The target is an HPF/RaiA family ribosome-associated protein from Bacteria candidate phyla.

Target sequence: MREKVKVVPQFSKSVTVQDKKLVKKIVEINLKGKMESYLKKIYARRMDAEVSLKYLITYHEESKKYDADFMLKYDGSQAIYKKEGFTILSDLVNHAFKRFKEKLSSE

Starting minibinder: MSLEERREILREMIQIVNAIRIFVKEHLDQGDKRVQAILQFLRNKISDLMDMLEEVEREIEEEEEEEQ

A model of the two together, with the target as the first chain:
């Protein structure tokens, strides 16, 4: 396990323990799945590349909707995903990774 | 101040700034350009704080490796 993505999660206080676990699980699945081939390419260019994913999930109790702020840093570049007002948390997280995959595939 | 104390302070600062952002988003007029500028400022500050938190967590990991 030579290459590793540094993950820095943050959640608003309104996010439940169950939702925190769900987000962390989905992030792990995406990093080890759909993102793996792109991460391998990054490390193939530079074995000591630093890749990090920072995110903040916010739950709005009144509207019952989530916001997400995701930032992926890789090899001197970055991809940002910011969305507000999602009802389904898992769709929000997966959508962030779909956008990161699209950006990484376009170089 | 210890690295662990810095980490907890940064986590708390992120919570506070984000709570302010939520208040602004939920209670002020979203069509007002001044409100949008405040929201952007708050998002930028959260990003800065998250960068600082990442660095502190990296330093904590380095200390743990040195102790082994």
């Amino acid at each position: 396990m030579r290459e590793k993505v540094k993950v820095v999660p943050q959640f608003s206080k309104s996010v439940t323990v169950q939702d925190k676990k769900l987000v962390k699980k989905i992030v792990e699945i995406n990093l080890k799945g759909k993102m793996e081939s792109y991460l391998k390419k990054i490390y193939a260019r530079r074995m000591d590349a630093e890749v990090s994913l920072k995110y903040l999930i916010t739950y709005h109790e009144e509207s019952k909707k989530y916001d997400a702020d995701f930032m992926l840093k890789y090899d001197g570049s970055q991809a940002i995903y910011k969305k507000e007002g999602f009802t389904i948390l898992s769709d929000l997280v997966n959508h962030a990774f779909k956008r990161f995959k699209e950006k990484l595939s376009s170089e | 101040m210890s690295l662990e104390e810095r980490r907890e302070i940064l986590r708390e600062m992120i919570q506070i700034v984000n709570a302010i952002r939520i208040f602004v988003k939920e209670h002020l007029d979203q069509g007002d350009k001044r409100v949008q500028a405040i929201l952007q400022f708050l998002r930028n500050k959260i990003s800065d704080l998250m960068d600082m938190l990442e660095e502190v967590e990296r330093e904590i990991e380095e200390e743990e490796e040195e102790e082994q």

Nothing here has been measured: all structures and effects on binding are model predictions.

What does S47W, in the binder's second helix, do to the starting design?

Prediction: Affinity is higher, and this variant becomes the running best. Serine only grazes the target's Met71, whereas tryptophan lies against Lys54, Asp69, Phe70 and Met71. Its broad ring probably covers strand surface that serine leaves exposed.

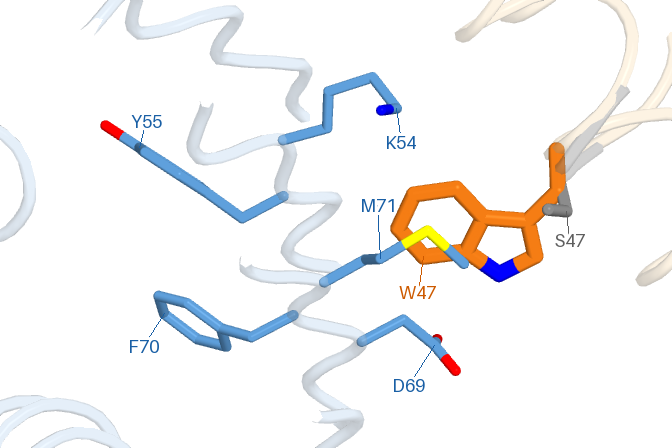
S47W beside target Lys54, Asp69, Phe70 and Met71, with the old side chain gray, the new one orange and target residues blue. Throughout, dashed lines are the polar contacts of just the one model drawn; the discussion ignores those that don't recur across predictions.

How does M50F, a helical turn further along, compare with the running best?

Prediction: Affinity is far lower, so Met50 stays. Phenylalanine keeps methionine's contacts with the target's Gln10, Lys54 and Tyr55 and adds Val8 and Leu56, while binder Leu53 loses Gln10. The rigid ring may disturb its neighbors in this design, but the contacts do not explain so large a drop.

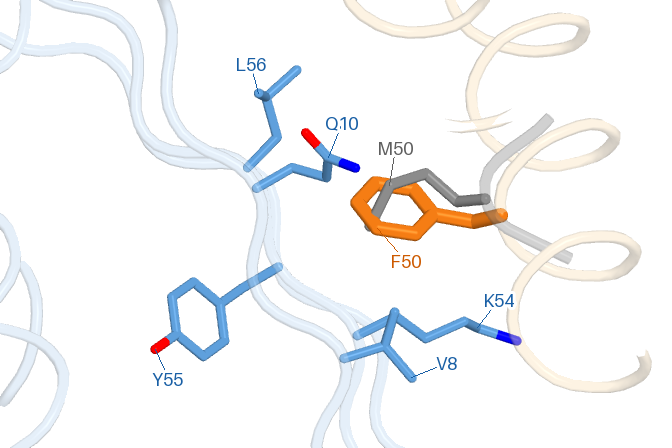
M50F with target Val8, Gln10, Lys54, Tyr55 and Leu56.

What follows from E26R + E61T, one replacement in each helix?

Prediction: The effect is strongly negative, and neither is kept. Binder Glu26 hydrogen-bonds to the target's His60, despite lying near the like-charged Glu62. Arginine gives up that bond and only brushes Glu62, so the charge reversal yields no salt bridge. Binder position 61 has little contact with target Lys6 either way.

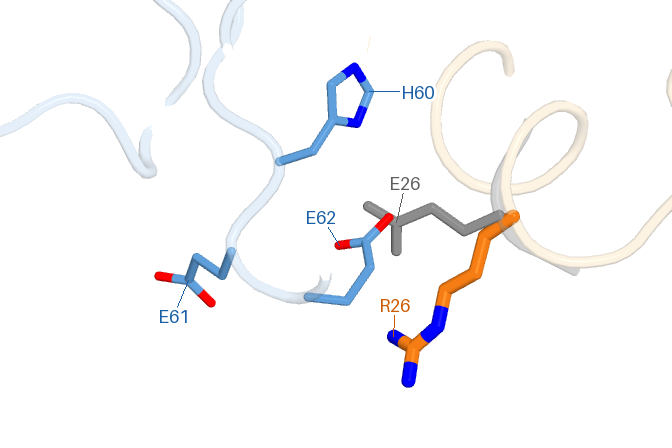
E26R with target His60, Glu61 and Glu62.

Does E26L + L53R change the fit?

Prediction: Affinity is lower, and the running best stands. Binder Leu26 cannot hydrogen-bond to the target's His60. In the second helix, Arg53 trades leucine's packing against target Val8 and Gln10 for hydrogen bonds to Gln10 and the Pro9 backbone. These may be poor compensation, particularly as binder Asn18 also loses its bond to target Thr58.

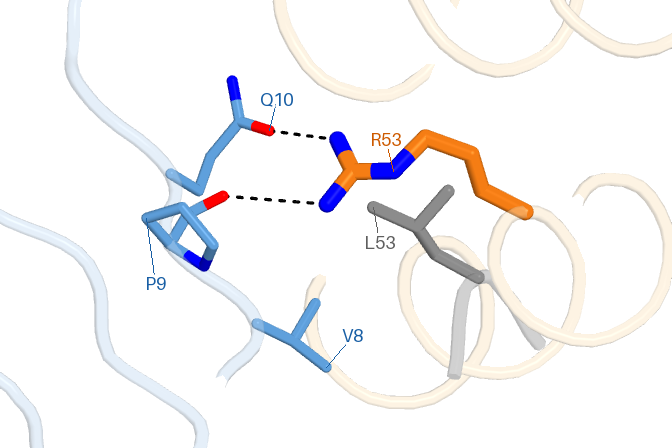
L53R with target Val8, Pro9 and Gln10.

What happens with H27R + R43E + R58W?

Prediction: The combination is advantageous and becomes the running best. Arg27, in the binder's first helix, forms a salt bridge with the target's Glu62, which histidine scarcely reaches. In the second helix, Glu43 gives up arginine's bridges to target Asp69 and Glu84 but turns repulsion from Lys82 into attraction. Trp58 keeps contact with target Lys6 and loses Glu50. Better charge matching may help, though no replacement can be credited alone.

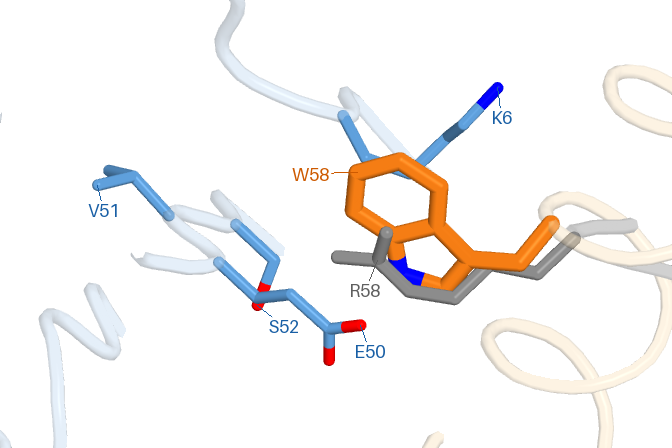
R58W with target Lys6, Glu50, Val51 and Ser52.

How does K25Q + M50F + M52E fare?

Prediction: It is tolerated, with essentially no change, and is not adopted. Binder Gln25 loses lysine's salt bridges to the target's Asp67 and Glu84, Phe50 again adds Val8 and Leu56, and position 52 stays clear of the target. The earlier cost of M50F thus appears to depend on the surrounding sequence, for reasons the contacts do not reveal.

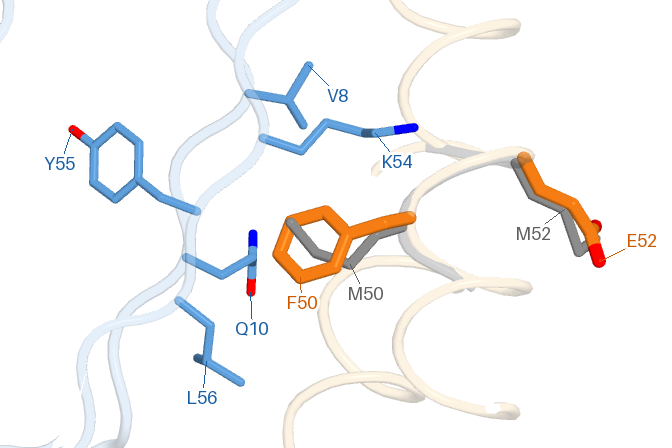
M50F and M52E with target Val8, Gln10, Lys54, Tyr55 and Leu56.

What is the effect of E43W + E54Q + W58N, all in the second helix?

Prediction: Affinity falls steeply, and the variant is dropped. Binder Trp43 reaches the target's Asp69 and Ile80 but forfeits the Lys82 salt bridge. Gln54 retains a hydrogen bond to target Lys54 without glutamate's bridges to Lys54 and Lys73, and Asn58 hardly meets Lys6. Removing acids that face lysines is a plausible cause.

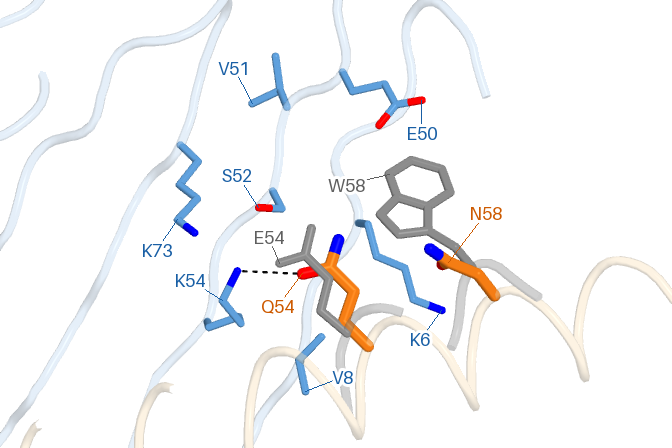
E54Q and W58N with target Lys6, Val8, Ser52, Lys54 and Lys73.

Where does R21M + E61H lead?

Prediction: It is severely damaging and is set aside. In the running best, binder Arg21 pairs with the target's Asp69, and Glu61 with Lys4 and Lys6. The variant has no reliable modelled placement, so its contacts are unknown, but losing charges at such distant sites could loosen both helices.

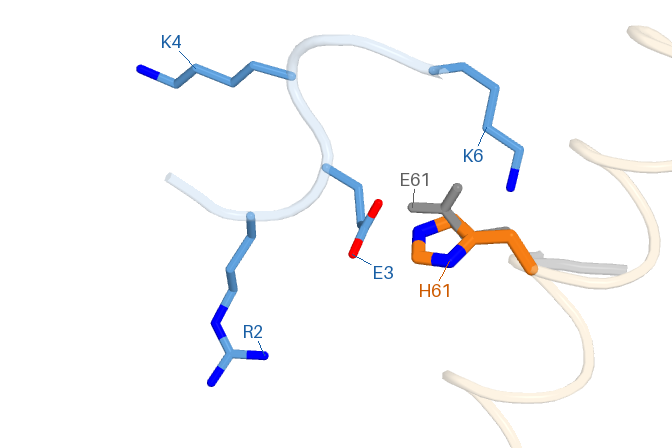
E61H with target Arg2, Glu3, Lys4 and Lys6.

What comes of shortening side chains with I22V + E54D?

Prediction: Affinity is much lower, so both original residues remain. In the binder's first helix, Val22 still touches the target's His60 but no longer Thr58. Asp54 keeps the hydrogen bond to target Ser52 yet loses the salt bridges to Lys54 and Lys73. Reach seems to matter even when the chemistry is conserved.

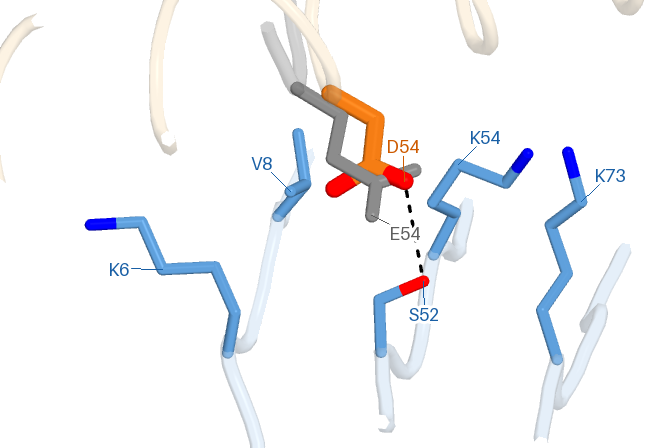
E54D with target Lys6, Val8, Ser52, Lys54 and Lys73.

How does the design respond to N18D + E43R?

Prediction: The effect is sharply negative, and nothing carries forward. Asp18, in the binder's first helix, preserves asparagine's contacts with the target's Leu56 and Thr58, though a charge beside leucine may be costly. Binder Arg43 regains target Asp69 and Glu84 but faces the like-charged Lys82. Meanwhile binder Arg21 loses Asp69, suggesting that the arginines compete.

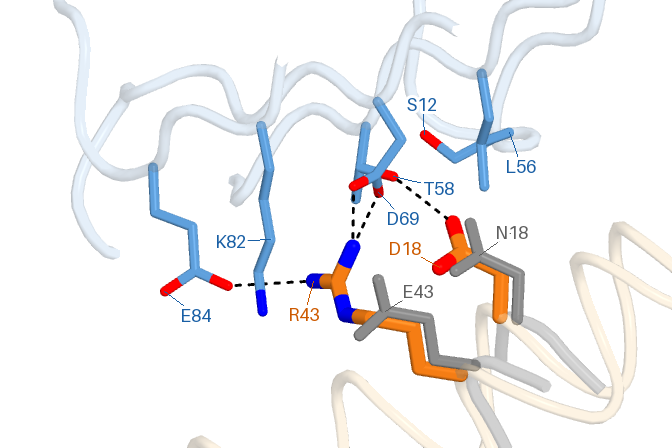
N18D and E43R with target Leu56, Thr58, Asp69, Lys82 and Glu84.

What does D51L + W58R do in the second helix?

Prediction: Affinity drops greatly, and the running best holds. Leucine cannot make binder Asp51's salt bridges to the target's Lys54 and Lys73, and arginine replaces the ring resting against Lys6. Both make the binder more positive opposite lysines, but the model cannot place this variant with confidence, leaving the cause uncertain.

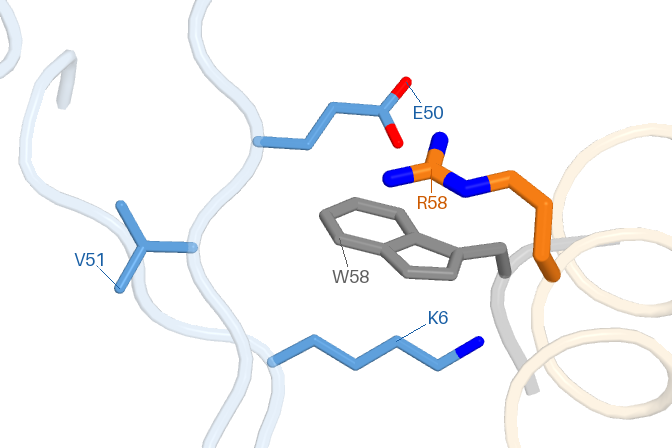
W58R with target Lys6, Glu50 and Val51.

What about A19E + Q30R, in the first helix and the following loop?

Prediction: The effect is positive, making this the running best. Neither original residue has a stable contact with the target. Binder Arg30 now forms a salt bridge with the target's Glu84, while Glu19 lightly touches Lys13. Extra charge pairing at the rim is a likely explanation, although the replacements are not tried separately.

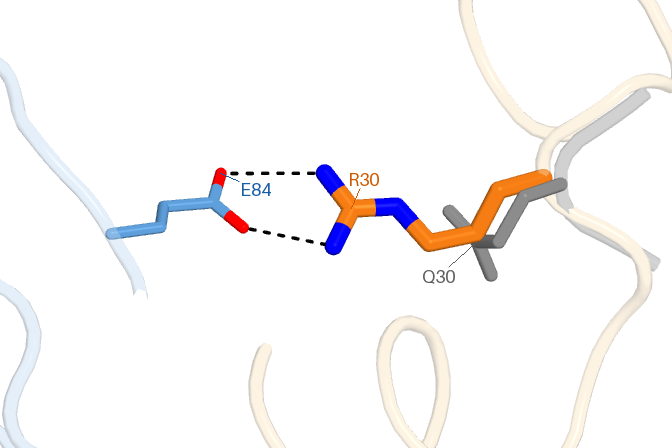
Q30R with target Glu84.

How does R21H + D51Q + W58S compare?

Prediction: It is highly damaging and is discarded. The replacements remove the binder side chains that pair with the target's Asp69 and Lys54 and the ring that covers Lys6. Their combined loss may explain why no dependable bound arrangement emerges.

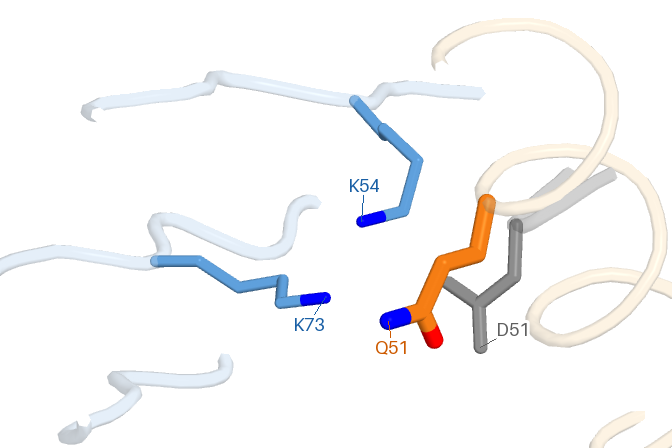
D51Q, laid onto the earlier design's pose, with target Lys54 and Lys73.

What results from K25H + E54L?

Prediction: Affinity is far lower, and neither replacement is retained. Binder His25 still lies against the target's His60 but lacks lysine's bridges to Asp67 and Glu84. Leu54 contacts target Lys6, Val8 and Ser52, losing the Ser52 hydrogen bond and Lys54 salt bridge. Since an earlier variant tolerates losing the bridges at 25, position 54 is the likelier cause.

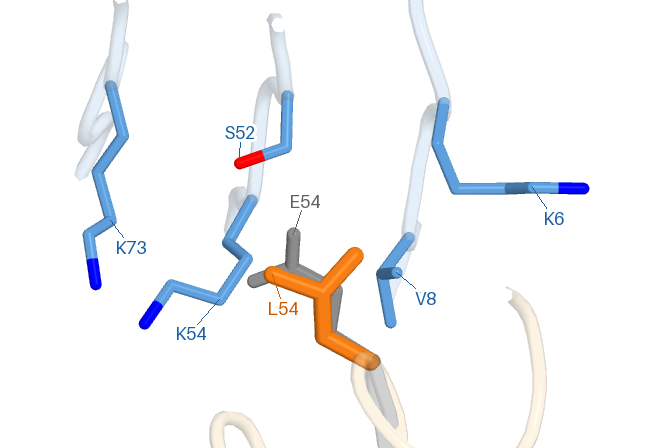
E54L with target Lys6, Val8, Ser52, Lys54 and Lys73.

What happens when I14H + R21H + E26W alters the first helix?

Prediction: A large negative effect leaves the running best unchanged. Binder Ile14 originally rests against the target's Gln10, Arg21 pairs with Asp69, and Glu26 hydrogen-bonds to His60. Aromatic rings may reproduce these interactions poorly, but the modelled complex is too uncertain to show how.

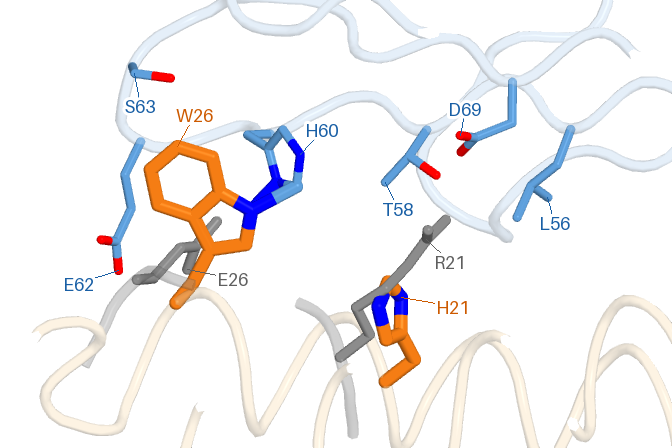
E26W and R21H with target Leu56, Thr58, His60, Glu62 and Asp69.

What does R21I do on its own?

Prediction: Affinity is lower, so binder Arg21 stays. Isoleucine loses the salt bridge to the target's Asp69 and finds no lasting contact instead. This isolated replacement suggests that a long, positive side chain suits the site.

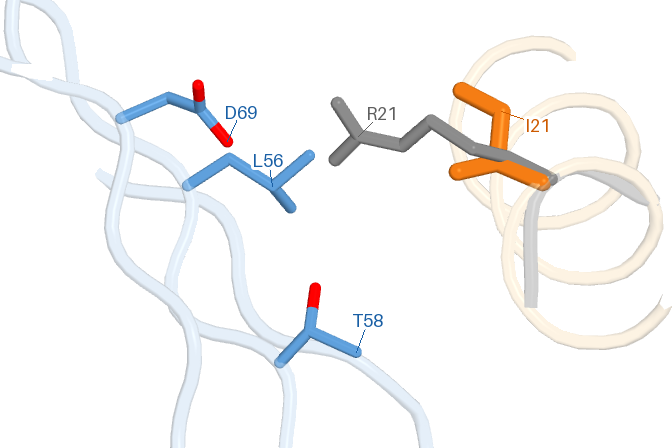
R21I with target Leu56, Thr58 and Asp69.

Does lengthening an acid with D51E matter?

Prediction: It is tolerated, with affinity about the same, and Asp51 is kept. The binder's glutamate preserves the bridge to target Lys54 and also reaches Lys73. Either acid seems to suffice, perhaps because flexible lysines adjust to both lengths.

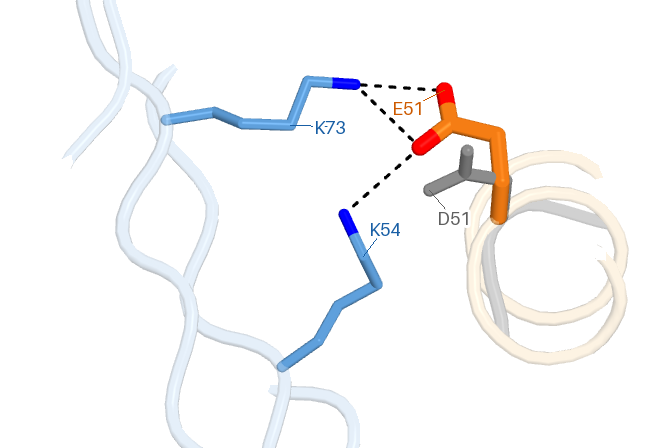
D51E with target Lys54 and Lys73.

How does I22N + W58R turn out?

Prediction: The effect is roughly neutral, and the variant is not adopted. Binder Asn22 keeps contact with the target's His60 but loses Thr58. Arg58 lies against target Lys6 as tryptophan does, and binder Glu57 gains a bridge to that lysine. Unless these effects cancel, this points to D51L and E54D as the costlier halves of their earlier pairs.

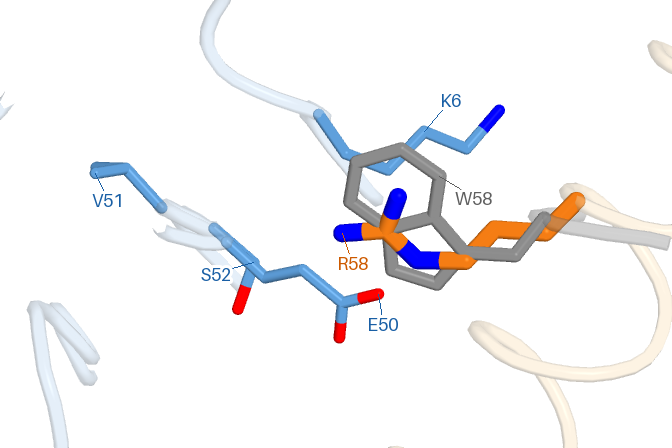
W58R with target Lys6, Glu50, Val51 and Ser52.

What follows from N18S + E43P + E61D?

Prediction: Affinity is much lower, and the variant is dropped. Binder Ser18 loses the hydrogen bond to the target's Thr58 and most contact with Leu56. Pro43 abandons target Lys82 and may distort the second helix, while binder Arg30 loses its bridge to Glu84. Asp61 still pairs with target Lys4 and Lys6, making it the least likely cause.

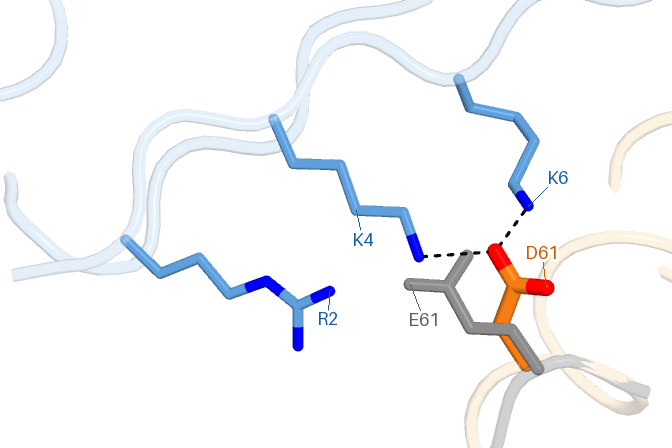
E61D with target Arg2, Lys4 and Lys6.

The best design overall carries A19E + H27R + Q30R + R43E + S47W + R58W. Its predicted affinity is far higher than that of the start, and its interface is modelled with confidence, although binder Arg27 no longer shows its bridge to target Glu62.

Final minibinder: MSLEERREILREMIQIVNEIRIFVKERLDRGDKRVQAILQFLENKIWDLMDMLEEVEWEIEEEEEEEQ

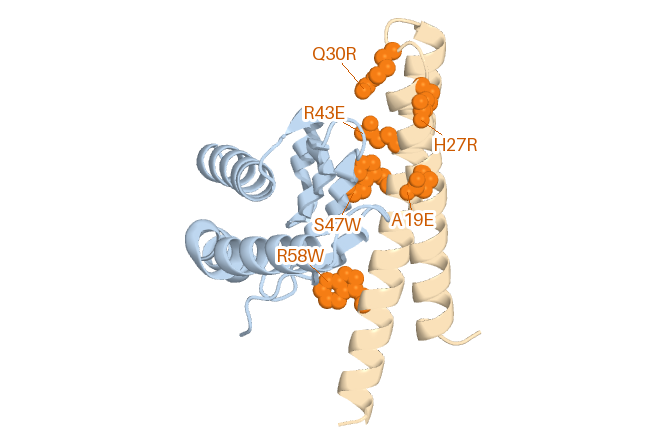
The whole final complex, with the target pale blue, the binder pale orange and side chains that differ from the start as orange spheres.

For this target, the predictions favor a binder that covers the strand surface and matches the charges around it. The clearest evidence supports tryptophan at binder position 47, over target Phe70 and Met71, and arginine at 21, facing Asp69. Methionine is the safer choice at 50, alongside the nonpolar Ile14, Ile46 and Leu53.

Evidence mostly from combined replacements favors acids opposite the target's lysines: binder Glu43 for Lys82, either acid at 51 and the longer glutamate at 54 for Lys54, and an acid at 61 for Lys4 and Lys6. It also supports binder Asn18 and Glu26 for hydrogen bonds to target Thr58 and His60, and Arg30 for Glu84. Binder positions 22, 25 and 58 appear more forgiving. The predictions argue against removing the charges at 21, 51 and 54, shortening Glu54, placing arginine or proline at 43, and assuming that more contacts mean tighter binding.